# Nanobody substitutions against a Bacillales HTH domain-containing protein

The target was an HTH domain-containing protein from Bacillales.

Target sequence: MNTRQKDILNLLLSEPDDYLVVQDFADRVKCSEKTIRNDLKTIEDYLNQHSHAQLIRKPGLGVYLNIEDHERARLSRQLYTEHHAAKR

Starting nanobody, numbered sequentially along the chain: DVQLVESGGGLVNPGGSLRLSCAASGRTFSKSAMGWFRQAPGKEREFVVAINKFGVAADAVSLEGRFTISRDNAKNTVYLQINSLRPEDTAVYYCASRRYFLWSTLEDDSEYDYWGQGTLVTVSS

The predicted pose of the binder on its target:
């Protein structure tokens, strides 16, 4: 995952209790909604490989990450390790 | 809505260590990302280190890992441990908070919502 995709996942990890619309991501990472939708597919693949978390999409509501609290902390730490290794 | 107060600054010898504290009051500290910045005389304010709400930290690569951030959510407090102090570390150190820990803007001080007044660290030459 690239830096933009890690930031999108960090938004999901940080927002525990409600749906986010695609515009919320687009505004914060400053890219198009099409790019966000493509990135969410990559993020979903990552979550399936590294967690039991589920990325839930509901028309009219947006995107929500269903994840247990201990996995939130673990994934956040894993993203840091991967980000730091990629910068080397 | 959040008030931040730094403490622990002072005069230290080169090679020494110092621990700064940042007490937070007001809104929910436990949901915020926290950071430390510093400003040396005549220079722009620069990023030192940040920590997300889960305790995962990221520091400025140029600082060679000499700066360690930690947080105690029960006490609403963030700490900065500064090791192997050098004269160029002389600066006012600021605690700041932001809503989200985002890699792309972590070092951008305009992305931090609340700021403390700073604590001065002086490293003798």

All structures and binding effects described here were computed, not measured.

## 1. Ser104→Arg

The predicted verdict on Ser104→Arg, in the binder's CDR3, was weaker binding. Neither the starting nanobody nor this candidate settled into a reliable pose, so no contact could explain the decline. The starting design remained the template.

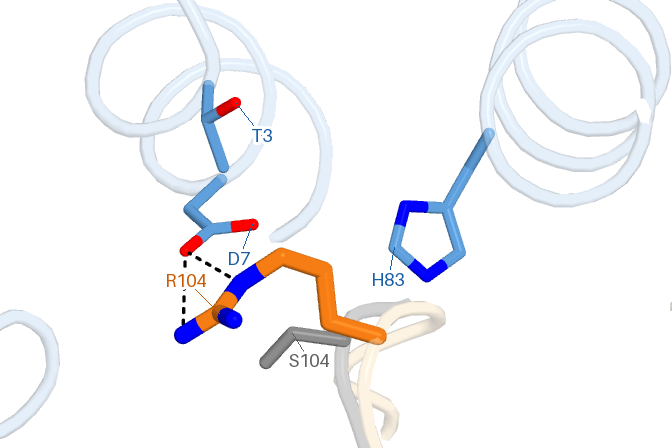
Ser104→Arg near target Thr3, Asp7 and His83, with the old binder laid onto the new pose, the old side chain gray, the new one orange and target residues blue. The close-ups each come from a single predicted structure, whose polar contacts are dashed; the text counts only contacts that most of the models share.

## 2. Tyr100→Asn

Binding was modelled for Tyr100→Asn in CDR3, and the substitution hurt it. A small amide replaced a broad aromatic ring, but with both poses uncertain, the loss could not be located. The template was unchanged.

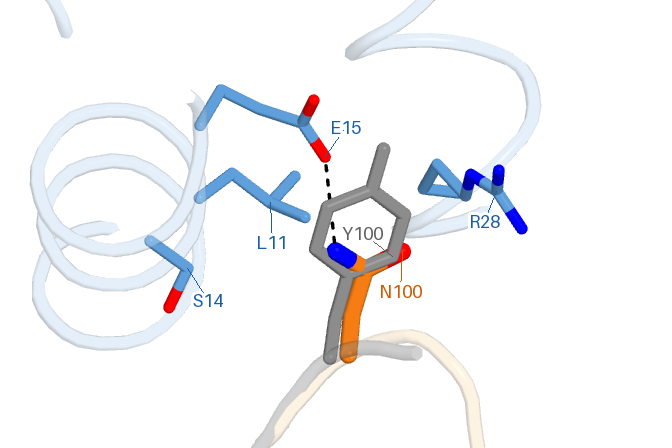
Tyr100→Asn with target Leu11, Ser14, Glu15 and Arg28.

## 3. Ala58→Ile

The Ala58→Ile variant lost predicted affinity. Adding branched hydrophobic bulk to CDR2 left the docking as unresolved as before, and alanine stayed.

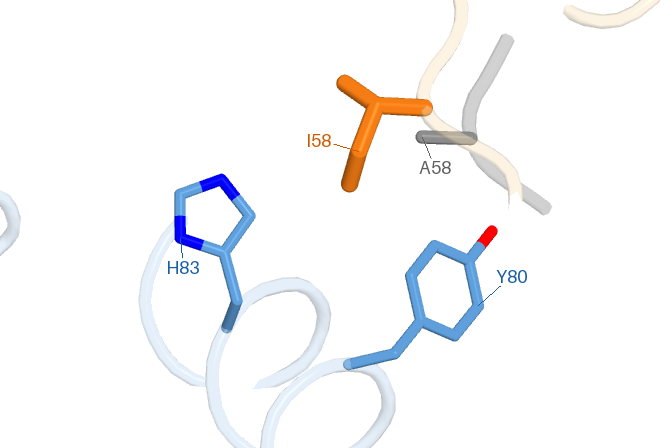
Ala58→Ile with target Tyr80 and His83.

## 4. Leu102→Ile

For Leu102→Ile in CDR3, the computed verdict was worse binding. The substitution only moved the side chain's branch closer to the backbone, and without a trustworthy pose I could not say why that mattered. Leucine was retained.

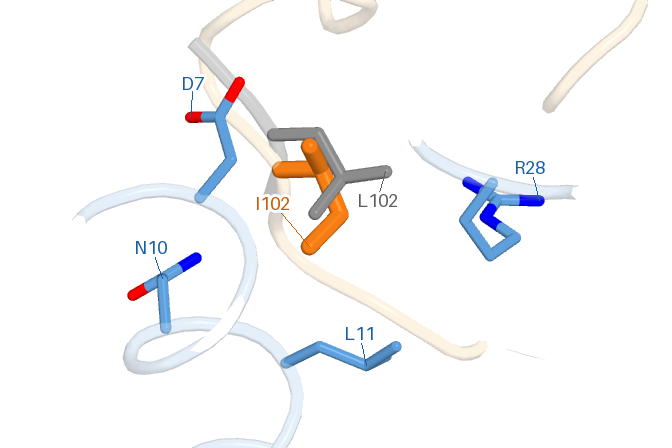
Leu102→Ile with target Asp7, Asn10, Leu11 and Arg28.

## 5. Tyr100→Arg

Tyr100→Arg was evaluated next and hurt predicted binding. A flexible cation in place of the CDR3 ring gave no dependable binding mode to interpret, and the starting design continued as the template.

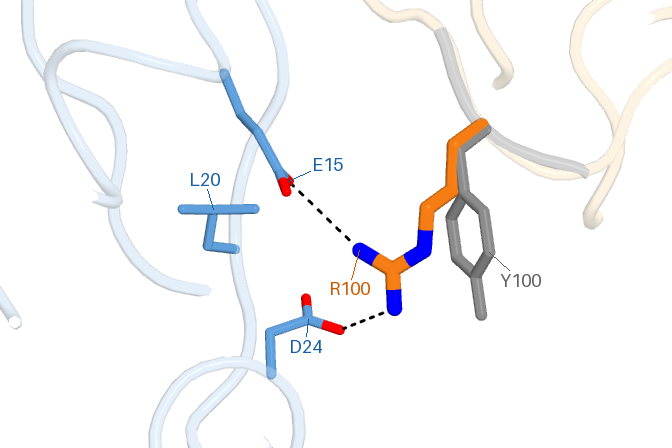
Tyr100→Arg near target Glu15, Leu20 and Asp24, with the old binder laid onto the new pose.

## 6. Lys53→Glu

The Lys53→Glu variant gained a great deal of predicted affinity. With lysine at this CDR2 position the nanobody had no clear placement; with glutamate it docked, and the new side chain lay against the target's Ser14 and hydrogen-bonded to it.

A carboxylate on a fairly long arm is a good acceptor for a serine hydroxyl, and this probably helped fix the loop. Removing the positive charge may also have contributed. This candidate became the template.

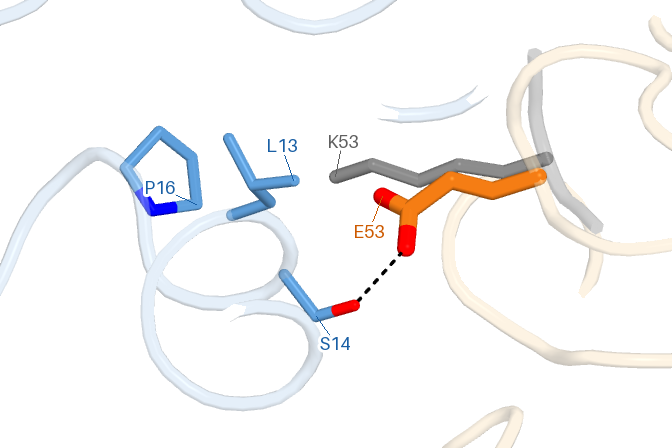
Lys53→Glu with target Leu13, Ser14 and Pro16.

## 7. Tyr112→Trp

The verdict on Tyr112→Trp in CDR3 was improved predicted binding. Neither ring made lasting contact with the target, although the binder's Lys31 picked up a salt bridge to target Asp17. The larger indole may have acted indirectly by supporting the loop, but the contacts did not establish that. Trp112 was carried forward.

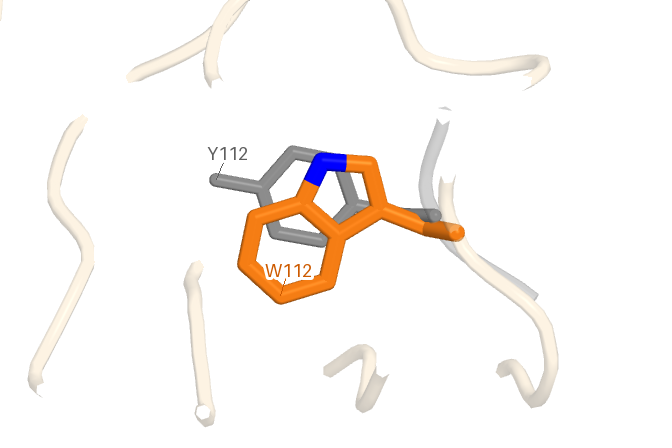
Ty­r112→Trp, with no target residue close enough to be drawn.

## 8. Ala57→Asn

Modelling Ala57→Asn in CDR2 showed that it neither helped nor hurt binding. Alanine only grazed the target's Tyr80, and asparagine did the same, finding no partner on the target for its amide. The template kept alanine.

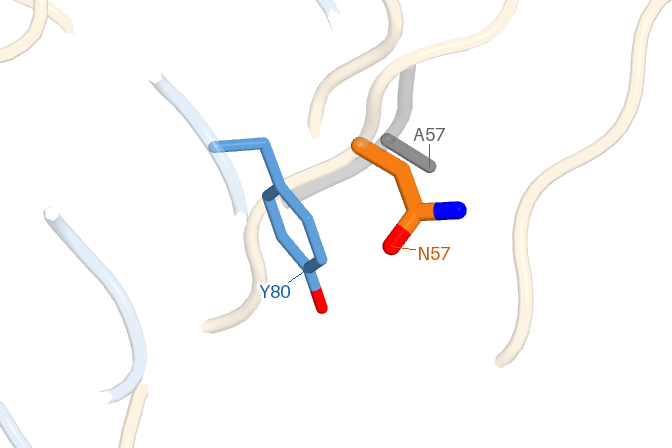
Ala57→Asn with target Tyr80.

## 9. Tyr100→Asp

The Tyr100→Asp variant suffered a large loss of predicted affinity. In the template, Tyr100 rested on target Leu11, Ser14 and Arg28 and hydrogen-bonded to Glu15. Aspartate kept only the packing on Leu11, while forming a salt bridge with Arg28.

The surroundings shifted too. Binder Glu111 also paired with Arg28, but binder Arg98 came close to that like charge. The binder lost Lys31's bridge to Asp17, Phe54's packing on Leu13 and Arg99's hydrogen bond to the Ser14 backbone. New ion pairs apparently could not replace a ring that covered the patch and reached Glu15. Tyrosine stayed.

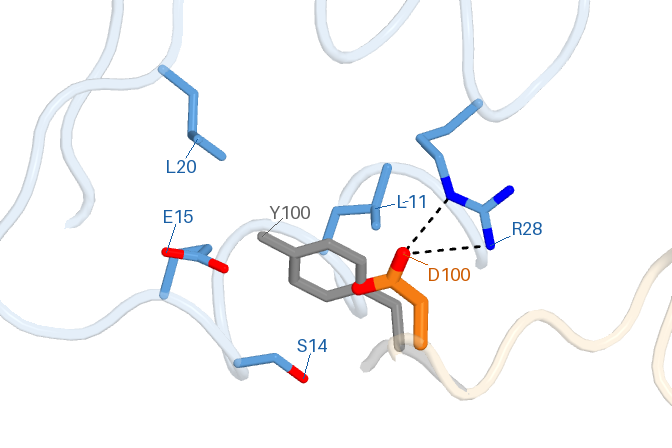
Tyr100→Asp with target Leu11, Ser14, Glu15, Leu20 and Arg28.

## 10. Ala57→Pro

With Ala57→Pro, the computed verdict was steady binding. Proline turned alanine's glancing contact with target Tyr80 into real packing, as it often does against aromatic rings, yet this brought no net benefit. The position seemed permissive, and the template was left alone.

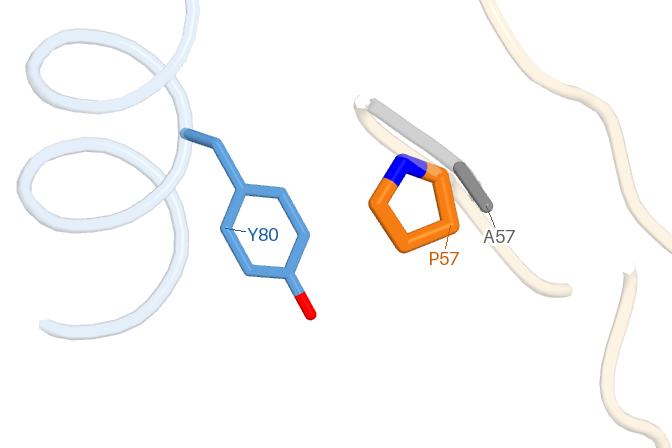
Ala57→Pro with target Tyr80.

## 11. Ser104→Met

Binding was computed for Ser104→Met, which made little difference. Serine had hydrogen-bonded to target Asp7 through both its backbone and its hydroxyl. Methionine kept the backbone bond and packed against target Thr3 and Arg4, while binder Trp103 gained packing on Asp7. The added surface plausibly offset the lost polar bond. Serine remained in the template.

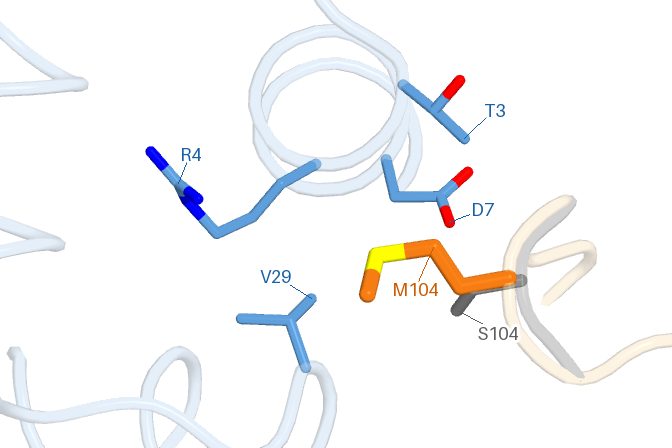
Ser104→Met with target Thr3, Arg4, Asp7 and Val29.

## 12. Trp103→Phe

The Trp103→Phe variant gained predicted affinity. Tryptophan at this CDR3 position had leaned on target Tyr80 and His83, with a backbone hydrogen bond to Asp7. Phenylalanine preserved all of that and also packed against Lys6 and Leu79.

The smaller ring presumably seated better among these helical residues, where leucine and the aliphatic stem of lysine offer nonpolar surface. Elsewhere, binder Ala58 came to rest on Tyr80, and binder Phe54 lost its backbone hydrogen bond to Arg77. This candidate became the template.

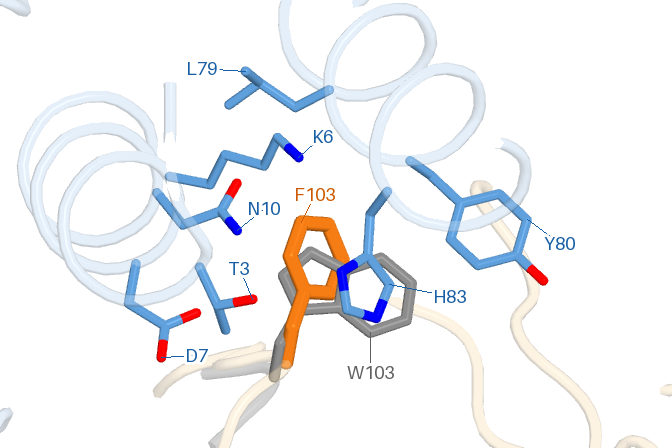
Trp103→Phe with target Thr3, Lys6, Asp7, Asn10, Leu79, Tyr80 and His83.

## 13. Asp59→Gly

The prediction for Asp59→Gly in CDR2 was essentially unchanged binding. Both residues merely brushed target Tyr80, suggesting that the carboxylate contributed little at this edge of the interface. The substitution was not adopted.

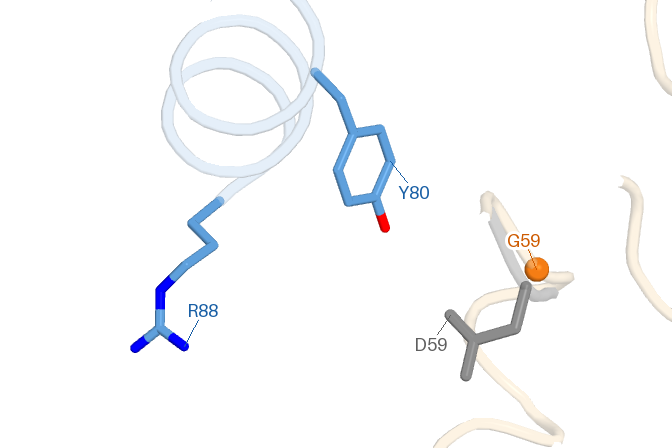
Asp59→Gly with target Tyr80 and Arg88.

## 14. Tyr100→Trp

When Tyr100→Trp was modelled, it hurt binding. The indole still covered target Leu11, Ser14 and Arg28, but lost both the packing and the hydrogen bond that tyrosine made with Glu15. Tryptophan has a donor of its own, though apparently not where this carboxylate could use it. The template kept tyrosine.

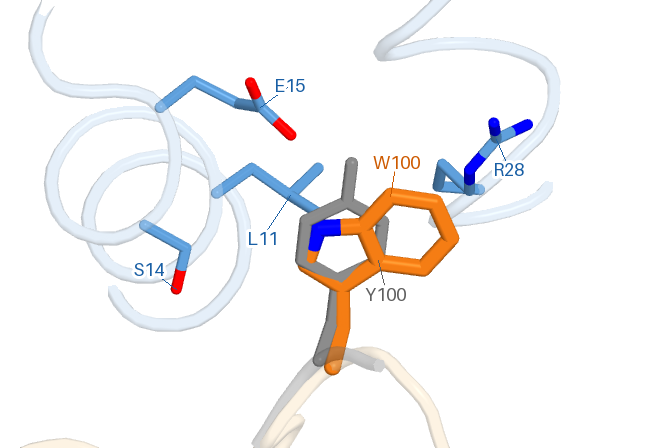
Tyr100→Trp with target Leu11, Ser14, Glu15 and Arg28.

## 15. Tyr100→Phe

The Tyr100→Phe variant lost predicted affinity. Phenylalanine reproduced tyrosine's packing on target Leu11, Ser14, Glu15 and Arg28, and only the hydrogen bond to Glu15 disappeared. Since the residues differ by just a hydroxyl, this was the cleanest evidence that the bond mattered. Tyrosine was retained.

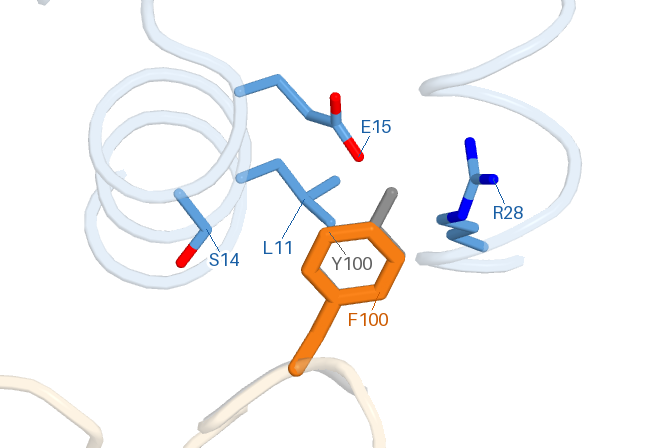
Tyr100→Phe with target Leu11, Ser14, Glu15 and Arg28.

## 16. Lys31→Leu

For Lys31→Leu in CDR1, the modelled verdict was steady binding. In the current template lysine only skimmed target Asp17, and leucine made no persistent contact, while binder Phe54 regained its backbone hydrogen bond to Arg77. The salt bridge seen earlier from Lys31 therefore looked dispensable. The template did not change.

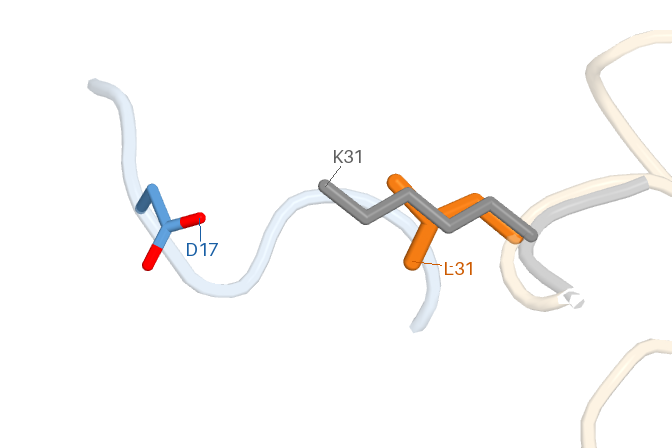
Lys31→Leu with target Asp17.

## 17. Glu53→Asp

Binding was evaluated for Glu53→Asp, which hurt it badly in the prediction. The shorter side chain gave up the hydrogen bond to target Ser14 and formed a salt bridge with Arg72 instead. Further along CDR2, binder Asp59 gained backbone and side-chain hydrogen bonds to Tyr80, while Val56 lost its packing there.

Negative charge alone was thus not enough. Glutamate's extra methylene probably let it reach Ser14 without disturbing the loop, and it stayed in the template.

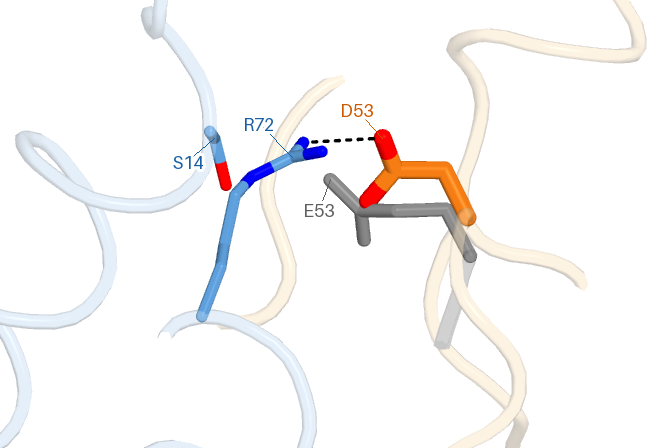
Glu53→Asp with target Ser14 and Arg72.

## 18. Phe54→Leu

The Phe54→Leu variant kept roughly its predicted affinity. In CDR2, phenylalanine spanned target Leu13, Arg72, Ala73 and Ser76, whereas leucine touched only Arg72 and Ala73. A smaller hydrophobe seemed sufficient despite the reduced coverage, but it offered no advantage and was not carried forward.

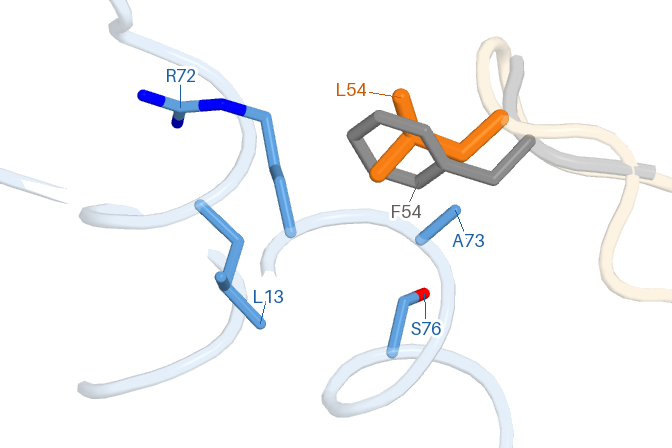
Phe54→Leu with target Leu13, Arg72, Ala73 and Ser76.

## 19. Leu102→Arg

The verdict on Leu102→Arg was much worse predicted binding. Leucine had nestled against target Asp7 and Leu11; with arginine, the complex no longer had a reliable pose. Pressing a long, charged side chain onto Leu11 may have been too costly, even with an aspartate nearby. Together with the earlier decline for isoleucine, this suggested that shape mattered as well as hydrophobicity. Leucine stayed.

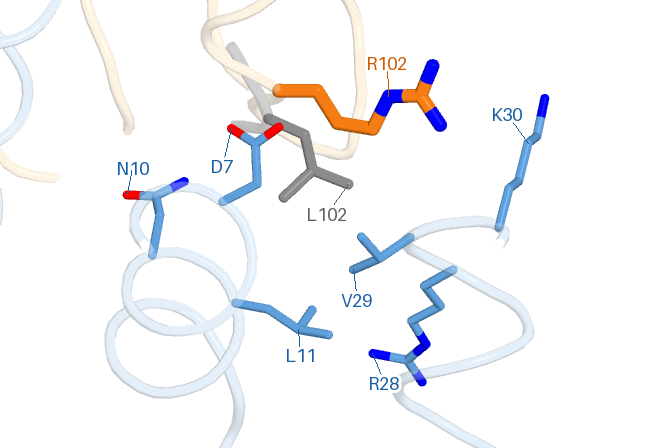
Leu102→Arg with target Asp7, Asn10, Leu11, Arg28, Val29 and Lys30.

## The final design and what the target wants

The best design was candidate 12, carrying Lys53→Glu/Trp103→Phe/Tyr112→Trp. It had a well-defined modelled interface and far better predicted binding than the start.

Final sequence: DVQLVESGGGLVNPGGSLRLSCAASGRTFSKSAMGWFRQAPGKEREFVVAINEFGVAADAVSLEGRFTISRDNAKNTVYLQINSLRPEDTAVYYCASRRYFLFSTLEDDSEWDYWGQGTLVTVSS

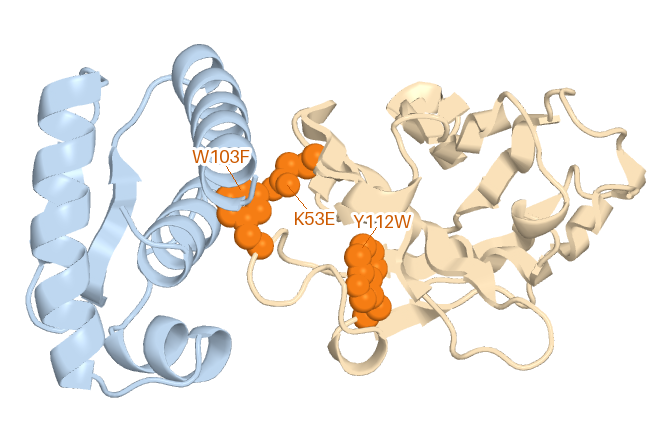
The whole final complex, with the target pale blue, the binder pale orange and the side chains that differ from the start as orange spheres.

CDR3 carried much of the interface. There the predictions favor tyrosine at 100, for a ring over target Leu11 and a hydroxyl toward Glu15; leucine at 102; and phenylalanine at 103, against Lys6, Leu79, Tyr80 and His83. They also favor tryptophan at 112, for reasons that remained unclear. The backbone of binder residues 101, 103 and 104 hydrogen-bonded to target Asn10 and Asp7. Binder Arg99, Glu107 and Glu111 paired with target Glu15, Lys87 and Lys30, respectively, though none of these binder residues was substituted.

In CDR2, the predictions favor glutamate at 53, reaching target Ser14, and accept phenylalanine or leucine at 54. Binder Asn52 hydrogen-bonded to target Ser76, and Val56 and Ala58 packed on Tyr80. Binder positions 31, 57 and 59 tolerated the changes tried, and 104 accepted methionine.

The predictions argue against shortening Glu53, removing Tyr100's ring or hydroxyl, enlarging that ring, or putting arginine at 102. Isoleucine at 58 or 102 and arginine at 104 were also disfavored, but only before a reliable pose existed. Above all, they discourage trading a well-fitted side chain for a salt bridge: at both 53 and 100, the new ion pair came with much weaker predicted binding.